Biochemist: What is the target, and where does the binder sit?

Structural biologist: It is a hemerythrin HHE cation binding domain-containing protein from Sphingomonas palmae, possibly just one domain of it. The binder, a nanobody, sits on a mostly helical surface. Every structure and outcome here reflects a computational model's view of the interface, not an experiment.

Biochemist: These are the sequences, numbered sequentially rather than by an antibody scheme.

Target: MHDDHDRVHSLVAALRDQLGSDGPACAVTFARLRWSLTSDLLRHMALERLLLSRLQNTRDLRERCDQDERTFREHVARWPACAMQTRWHEYRSEFTAVLRLIEARLQFEQARRLTAAAPVGEVQRRSA

Starting nanobody: EVQLVESGGGLVQAGGSLRLSCVASGITVEEEFMAWYRQPPGNERDWVATIVDDSTSYADSVKGRFTVSRDNAKNTLYLQMNSLEPEDTATYYCWDHRYDIWGQGTLVTVSS

Computed backbone of the complex, before any changes:
């Protein structure tokens, strides 16, 4: 259940390590990691939206999910490589904020899942 | 090798319509994050529309007038442009996020 979160967290950490003061540490690695993040995150958010659509009283959660996804998609579209190369410091500042938004989203989802999934009378990880 | 080739540009009067095509090779458009951009004469390249999976988004200046779509069997991305205005005059480019590649562009001129 947490494999998507662990994978996205690892990608975020690796991308942070690539953000040098004057460019990515390795352009090829950075491009690969950016695509991996885009692919994994958008798939994750589509699944989250689907799950929320099957539940009642999730309008605020769905709107937040849609807003976070729009922010990410707009960031990607704003920064093809030529823009990034020309305006690296602006890109780096914006991407750092986007990575924080992704982490906050994952933490929020994790907290919600633990509250919903941890019934008092049954704990699968405890041994007798 | 990944290639994108735009076509369908031309001269059209204000209020008219055009459909631009972007034929892709070396990638499968269904699996990609792709976008249309435009570069007005003497200006910077501006984002127009994005498509990934079944989700689309549009710049405010084109919402309700432009529609991005694709035909997976033809491996082609489309931009349907309706209610064209002189301010839509630009060279239009398709772009792929994964490989960070552009087509060569197709010129759209909207006359009053």
């Amino acid at each position: 259940m947490h494999d998507d979160h662990d994978r996205v967290h690892s990608l975020v950490a690796a991308l942070r390590d690539q953000l040098g003061s004057d460019g990515p540490a390795c352009a090829v690695t950075f491009a690969r990691l950016r695509w991996s993040l885009t692919s994994d995150l958008l798939r994750h958010m589509a699944l989250e939206r689907l799950l929320l659509s099957r539940l009642q009283n999730t309008r605020d959660l769905r709107e937040r999910c849609d807003q976070d996804e729009r922010t990410f998609r707009e960031h990607v579209a704003r920064w093809p490589a030529c823009a990034m190369q020309t305006r690296w410091h602006e890109y780096r500042s914006e991407f750092t904020a986007v990575l924080r938004l992704i982490e906050a989203r994952l933490q929020f989802e994790q907290a919600r899942r633990l509250t919903a999934a941890a019934p008092v009378g049954e704990v699968q990880r405890r041994s007798a | 090798e990944v290639q994108l080739v735009e076509s369908g540009g031309g001269l059209v009067q204000a209020g008219g319509s055009l459909r631009l095509s972007c034929v892709a090779s070396g990638i499968t458009v269904e699996e990609e994050f792709m976008a249309w951009y435009r570069q007005p004469p003497g200006n910077e390249r501006d984002w127009v529309a994005t498509i990934v999976d079944d989700s689309t988004s549009y710049a405010d200046s084109v919402k309700g007038r432009f529609t991005v779509s694709r035909d997976n069997a033809k491996n082609t991305l489309y931009l349907q442009m309706n209610s064209l205005e002189p301010e839509d005059t630009a060279t239009y480019y398709c772009w792929d996020h994964r490989y960070d590649i552009w087509g060569q562009g197709t010129l759209v001129t909207v006359s009053s």

Each candidate is compared with the working design, the best so far. What happens with Glu32→Arg in the nanobody's CDR1, plus Arg98→Asn and Asp100→Ala in CDR3?

Structural biologist: That candidate is predicted to bind much more weakly. Glu32 only grazes the target's Trp35, Arg98 rests against it, and Asp100 hydrogen-bonds to the backbone of the target's Ala81. Alanine's side chain cannot make that bond, but the candidate has no reliable pose, and no single replacement can be blamed.

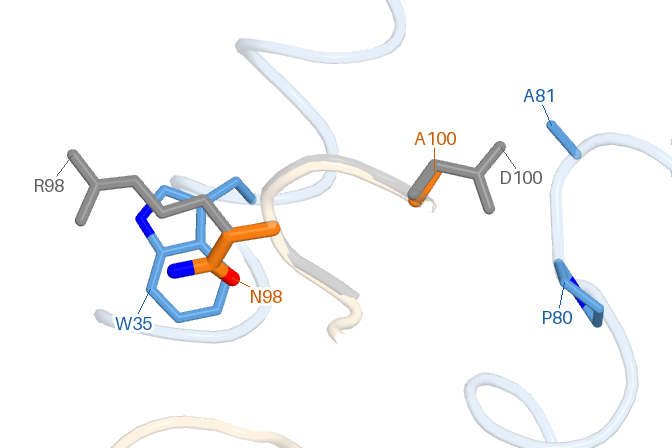
Asp100→Ala and Arg98→Asn overlaid on the earlier pose, with old side chains gray, new ones orange, and target Trp35, Pro80 and Ala81 blue. In every panel, a dashed line is a polar contact in that particular model; the description keeps to bonds found in a majority of the models.

Biochemist: What about Val52→Phe and Ser55→Tyr in CDR2, with Asp100→Ser?

Structural biologist: Predicted binding is weaker. Val52 lies against the target's Leu42, and Ser55 hydrogen-bonds to its Arg73. Two rings arrive close together while Asp100 is shortened, but with the placement uncertain, their effects cannot be separated.

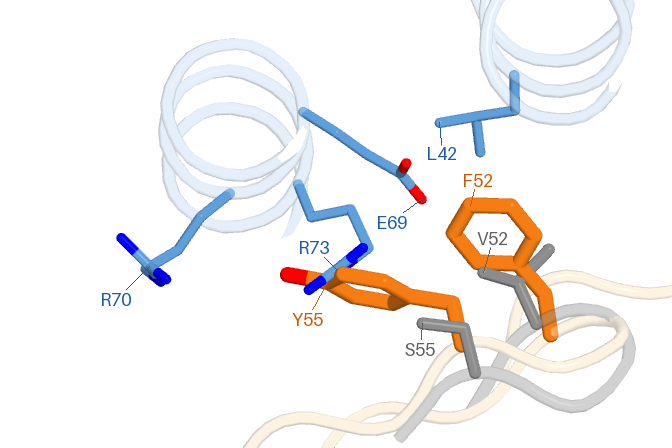
Ser55→Tyr and Val52→Phe on the earlier pose, near target Leu42, Glu69 and Arg73.

Biochemist: And His97→Phe alone, in CDR3?

Structural biologist: It is predicted to be damaging. His97 nestles against the target's Trp35, Thr38 and Val76 and hydrogen-bonds to Thr38. Phenylalanine keeps a ring but lacks the nitrogens for that bond, which may be why no dependable pose emerges.

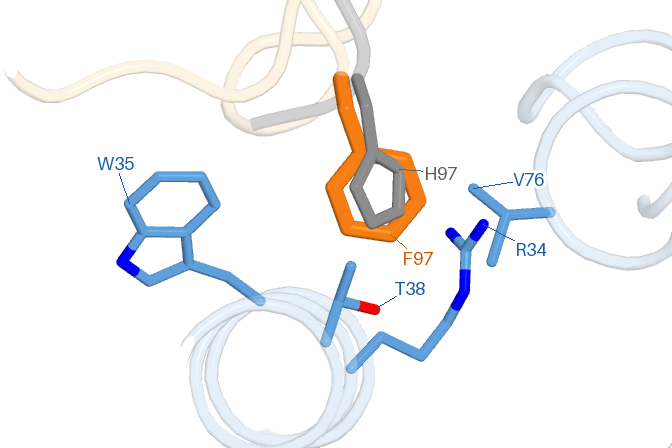
His97→Phe beside target Arg34, Trp35, Thr38 and Val76.

Biochemist: How does Glu31→Val in CDR1 fare?

Structural biologist: Much weaker binding is predicted, with no trustworthy pose. Glu31 merely brushes the target's Trp35, so its contacts don't explain the loss.

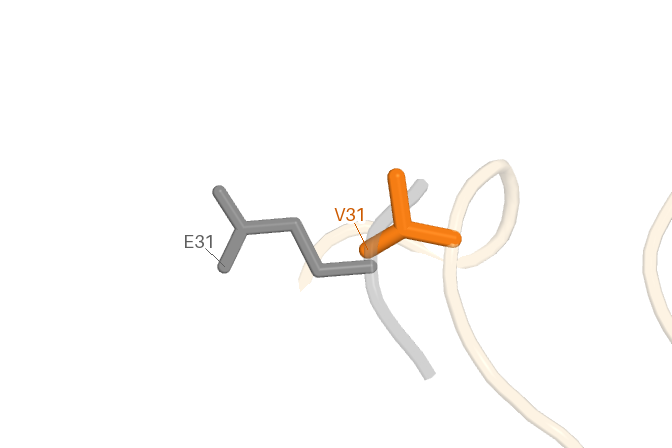
Glu31→Val, with no target residue close enough to draw.

Biochemist: What does Trp95→Tyr do in CDR3?

Structural biologist: This replacement is predicted to be very damaging. Trp95 lies against Pro80 in a target loop, and proline rings pair well with aromatic faces. The smaller tyrosine may cover it less well, though the candidate cannot be placed with confidence.

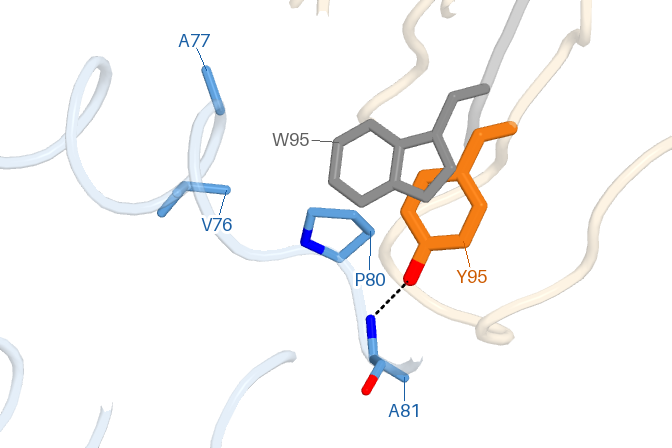
Trp95→Tyr near target Val76, Ala77, Pro80 and Ala81.

Biochemist: And Ser55→Lys in CDR2?

Structural biologist: The candidate is predicted to bind much more tightly and becomes the working design. Serine's hydrogen bond to the target's Arg73 gives way to lysine lying against that residue. The long side chain may add useful contact, but it also brings a positive charge near the target's Arg49, so the contacts only partly explain the gain.

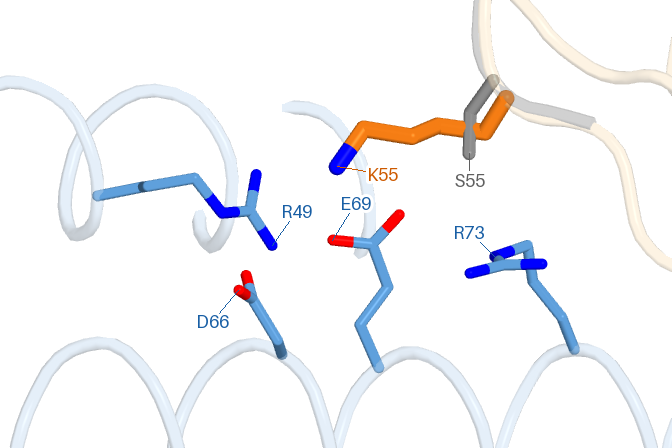
Ser55→Lys among target Arg49, Asp66, Glu69 and Arg73.

Biochemist: With Lys55 in place, what about Arg98→Gln in CDR3?

Structural biologist: Here it is predicted to be highly damaging. Arg98 leans on the target's Trp35, a favorable partner for its flat, charged end. Glutamine is shorter and neutral, which might matter in this setting, but there is no credible pose to check.

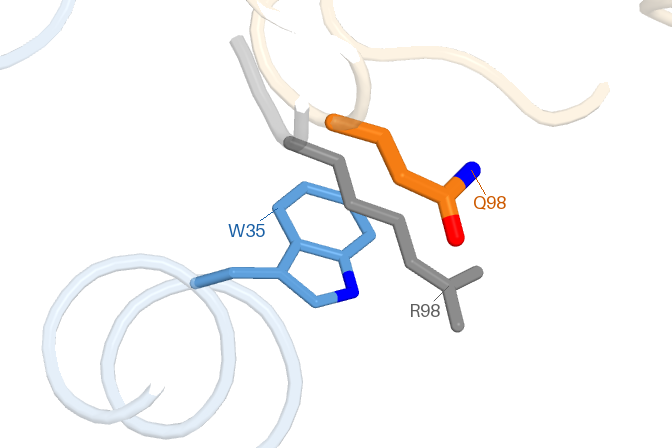
Arg98→Gln beside target Trp35.

Biochemist: How about Ser57→Tyr in CDR2?

Structural biologist: The prediction is for much weaker binding. In the working design, Ser57 hydrogen-bonds to the target's Arg73. Tyrosine carries its hydroxyl much farther out, on a ring that may not fit, and the docking becomes uncertain.

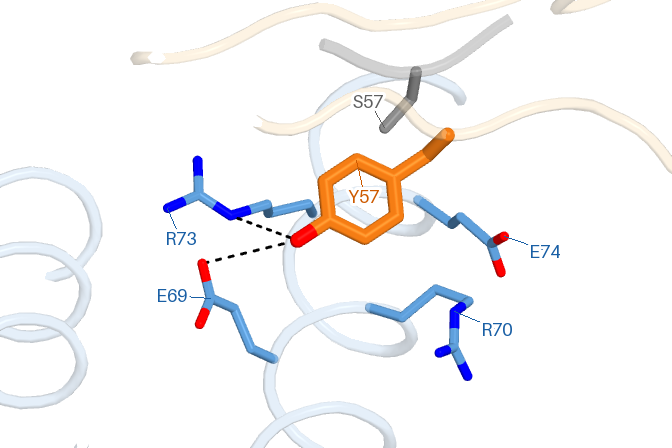
Ser57→Tyr near target Glu69, Arg70, Arg73 and Glu74.

Biochemist: And Ser57→Arg?

Structural biologist: It too is predicted to bind much more weakly, without a settled pose. Arginine removes the hydroxyl and would put a positive charge beside the target's Arg73. Together, these two candidates suggest there is little room for a large side chain here.

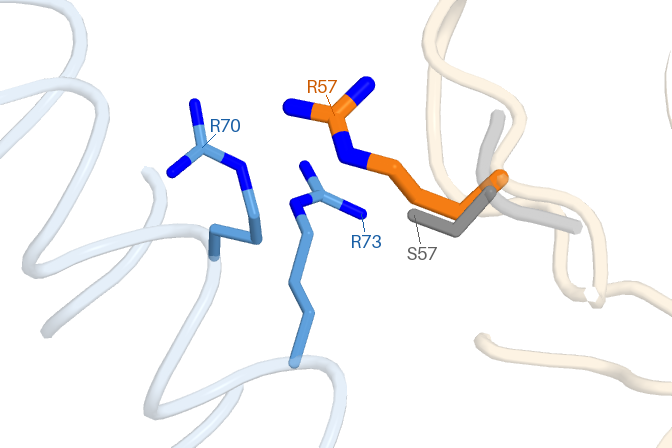
Ser57→Arg near target Arg70 and Arg73.

Biochemist: What does Val52→Phe do by itself?

Structural biologist: It is predicted to be advantageous and joins Lys55 in the working design. Valine touches the target's Leu42 and Arg73, whereas phenylalanine spreads across Trp35, Ser39, Leu42 and Arg43, probably covering more of that helix's nonpolar surface. Elsewhere, the nanobody's Thr50 gains a hydrogen bond to Arg73, and Lys55 settles against the target's Glu69. So the earlier candidate containing Phe52 was a poor guide to this replacement.

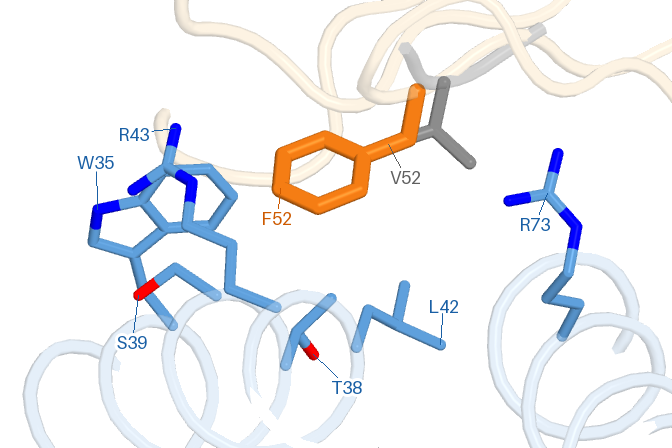
Val52→Phe among target Trp35, Ser39, Leu42, Arg43 and Arg73.

Biochemist: What about Arg98→Gln on this background?

Structural biologist: Now it is predicted to be tolerated, leaving binding about the same, so the working design keeps Arg98. Glutamine preserves the packing against the target's Trp35 and adds a hydrogen bond to it, while the nanobody's Phe33 also reaches Trp35. Perhaps Phe52 steadies this patch enough to make arginine dispensable.

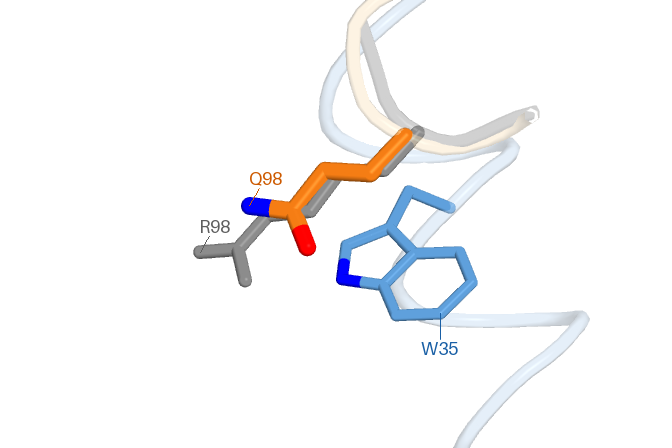
Arg98→Gln next to target Trp35.

Biochemist: And Phe52→Val with Arg98→Asn and Asp100→Gln?

Structural biologist: Together they are predicted to be very damaging, and no pose is convincing. Returning to valine gives up the broad ring contact, while the other replacements alter the partners of the target's Trp35 and Ala81. Any of these could contribute.

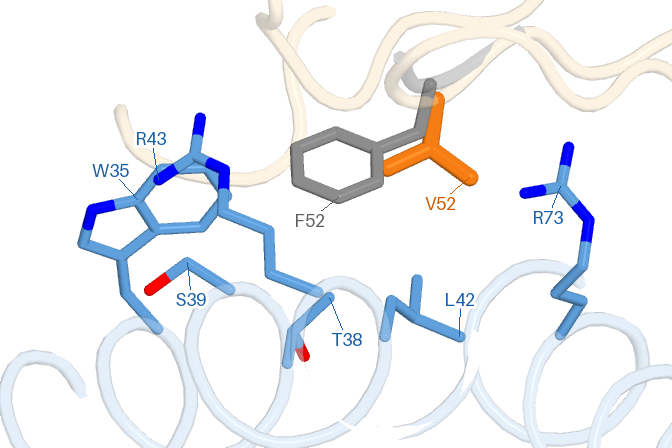
Phe52→Val on the earlier pose, near target Trp35, Ser39, Leu42 and Arg43.

Biochemist: What of Phe52→Leu and Thr56→Asn in CDR2, with Arg98→Lys?

Structural biologist: This candidate is predicted to bind far more weakly. Leucine stays hydrophobic and lysine stays positive, but both lack the flat groups their predecessors offer the target's Trp35. Thr56 has only marginal contact with its Arg73. The pose is unresolved, as is each replacement's share.

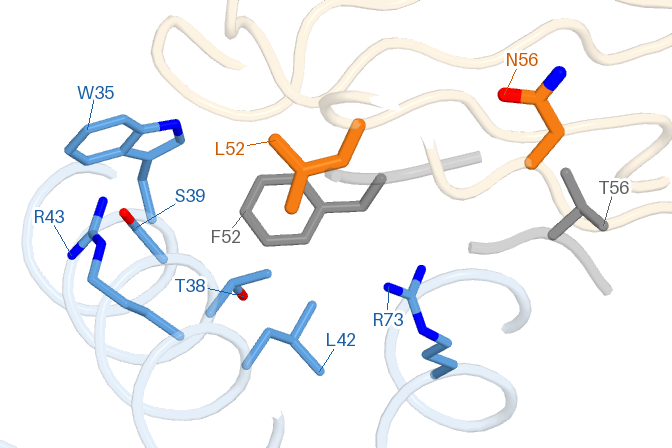
Phe52→Leu and Thr56→Asn near target Trp35, Leu42, Arg43 and Arg73.

Biochemist: How does Phe33→Ile in CDR1 do?

Structural biologist: Predicted binding is much weaker. Phe33 covers the target's Thr38, Leu42 and Val76, bridging two helical stretches. The candidate has no secure placement, suggesting that a smaller, branched hydrophobe cannot span that patch as the ring does.

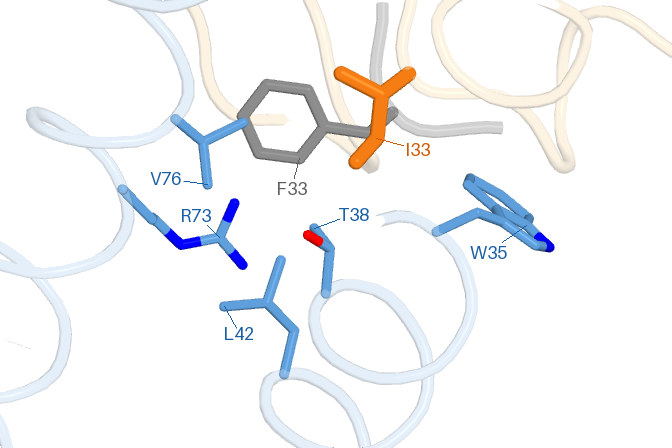
Phe33→Ile among target Trp35, Thr38, Leu42 and Val76.

Biochemist: And Glu32→Trp in CDR1, with Ile51→Pro and Phe52→Thr in CDR2?

Structural biologist: The combination is predicted to be severely damaging. Glu32 and Ile51 only skim the target's Trp35 and Arg73, respectively, but proline could distort the backbone, and threonine removes the Phe52 ring. Without a reliable pose, these remain possibilities.

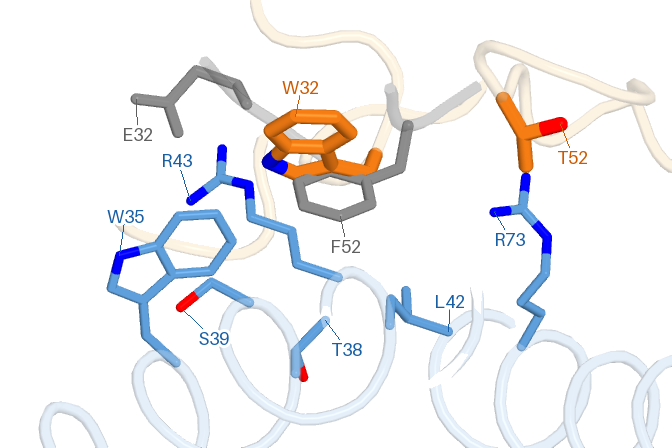
Phe52→Thr and Glu32→Trp on the earlier pose, near target Trp35, Leu42 and Arg43.

Biochemist: What about Glu31→Ser, Glu32→Gly and Phe52→Arg?

Structural biologist: These are predicted to make the nanobody bind much more weakly, with its placement in doubt. Both glutamates are peripheral, but removing them and adding arginine makes the binder more positive near the target's Arg43. Repulsion, a looser CDR1 or the missing ring could each be responsible.

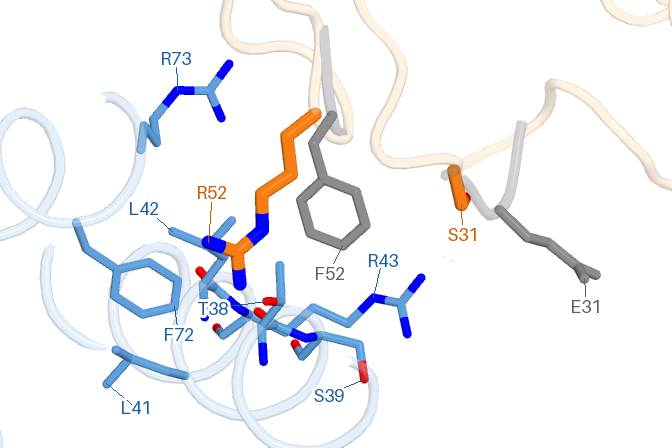
Phe52→Arg and Glu31→Ser on the earlier pose, near target Ser39, Leu42, Arg43 and Arg73.

Biochemist: And Lys55→Ser and Ser57→Thr, together with Arg98→Gln?

Structural biologist: That candidate is predicted to bind more tightly, and all three replacements enter the working design. By this stage Lys55 touches the target's Arg73 and forms a salt bridge with Glu69, but it is still near Arg49. Serine hydrogen-bonds to Glu69 without that charge conflict. Ser57 has come to barely reach Arg73, whereas threonine, one methyl larger, rests against it. Gln98 again packs against Trp35 and hydrogen-bonds to it.

Elsewhere, the nanobody's Asp53 gains a salt bridge with Arg43, its Trp47 meets Glu74, and its Phe33 reaches Trp35. Shedding positive charge may suit this arginine-rich surface, but Gln98 alone made little difference, and neither CDR2 replacement is isolated.

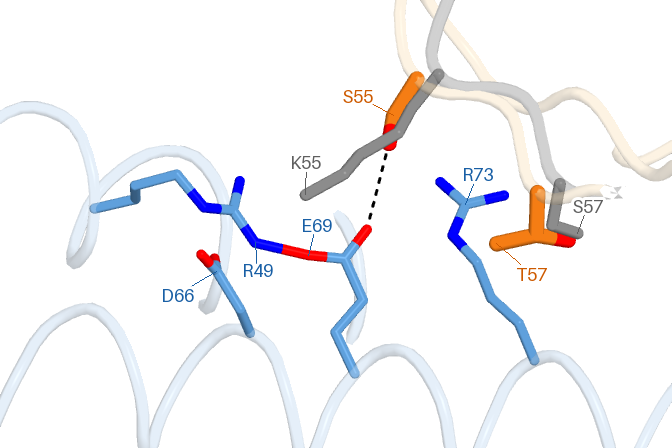
Lys55→Ser and Ser57→Thr near target Arg49, Asp66, Glu69 and Arg73.

Biochemist: What does Phe52→Asp do?

Structural biologist: It is predicted to be very damaging, leaving no dependable pose. Aspartate might seem a good partner for the target's Arg43, but it probably cannot replace the ring's packing against Trp35 and Leu42, and burying a charge is costly.

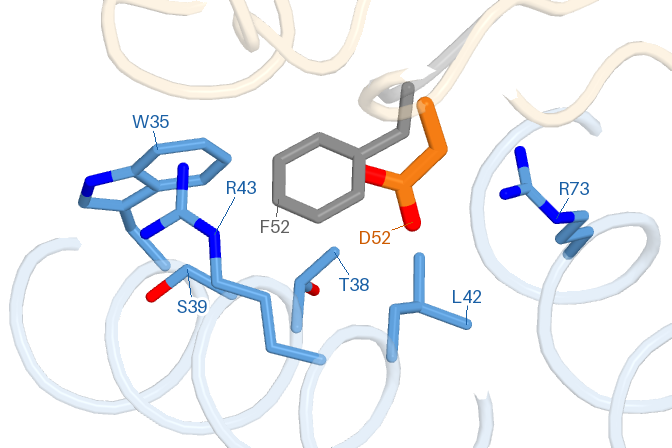
Phe52→Asp on the earlier pose, near target Trp35, Ser39, Leu42 and Arg43.

Biochemist: Which design is best overall?

Structural biologist: The one carrying Val52→Phe, Ser57→Thr and Arg98→Gln, with position 55 back to serine. It is predicted to bind much more tightly than the starting nanobody, and its interface is modelled with confidence.

Final nanobody: EVQLVESGGGLVQAGGSLRLSCVASGITVEEEFMAWYRQPPGNERDWVATIFDDSTTYADSVKGRFTVSRDNAKNTLYLQMNSLEPEDTATYYCWDHQYDIWGQGTLVTVSS

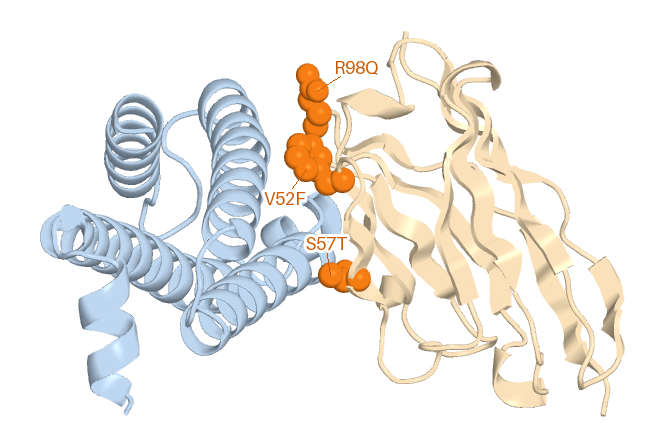
The whole final complex, with the target pale blue, the binder pale orange, and side chains that differ from the start as orange spheres.

Biochemist: So what does this target want from a binder?

Structural biologist: The predictions favor an aromatic core, with the binder's Phe33 and Phe52 over the target's Trp35 and Leu42, Trp95 against Pro80, and His97 supplying both a ring and a hydrogen bond to Thr38. The framework contributes too: Trp47 and Trp102 lie against Ala77 and Pro80, while Tyr37 hydrogen-bonds to the Ala77 backbone.

Around that core, they favor polar partners: Asp53 for the target's Arg43, Ser55 for Glu69, a compact Thr57 for Arg73, and Asp100 for the Ala81 backbone, though Asp100 is never replaced alone. Lysine can also serve at 55, and position 98 accepts arginine or, with Phe52 present, glutamine.

They argue against shrinking the rings at 33, 52 or 95, removing the polarity of His97, putting aspartate at 52 or bulk at 57, and assuming that a peripheral residue such as Glu31 is free to change.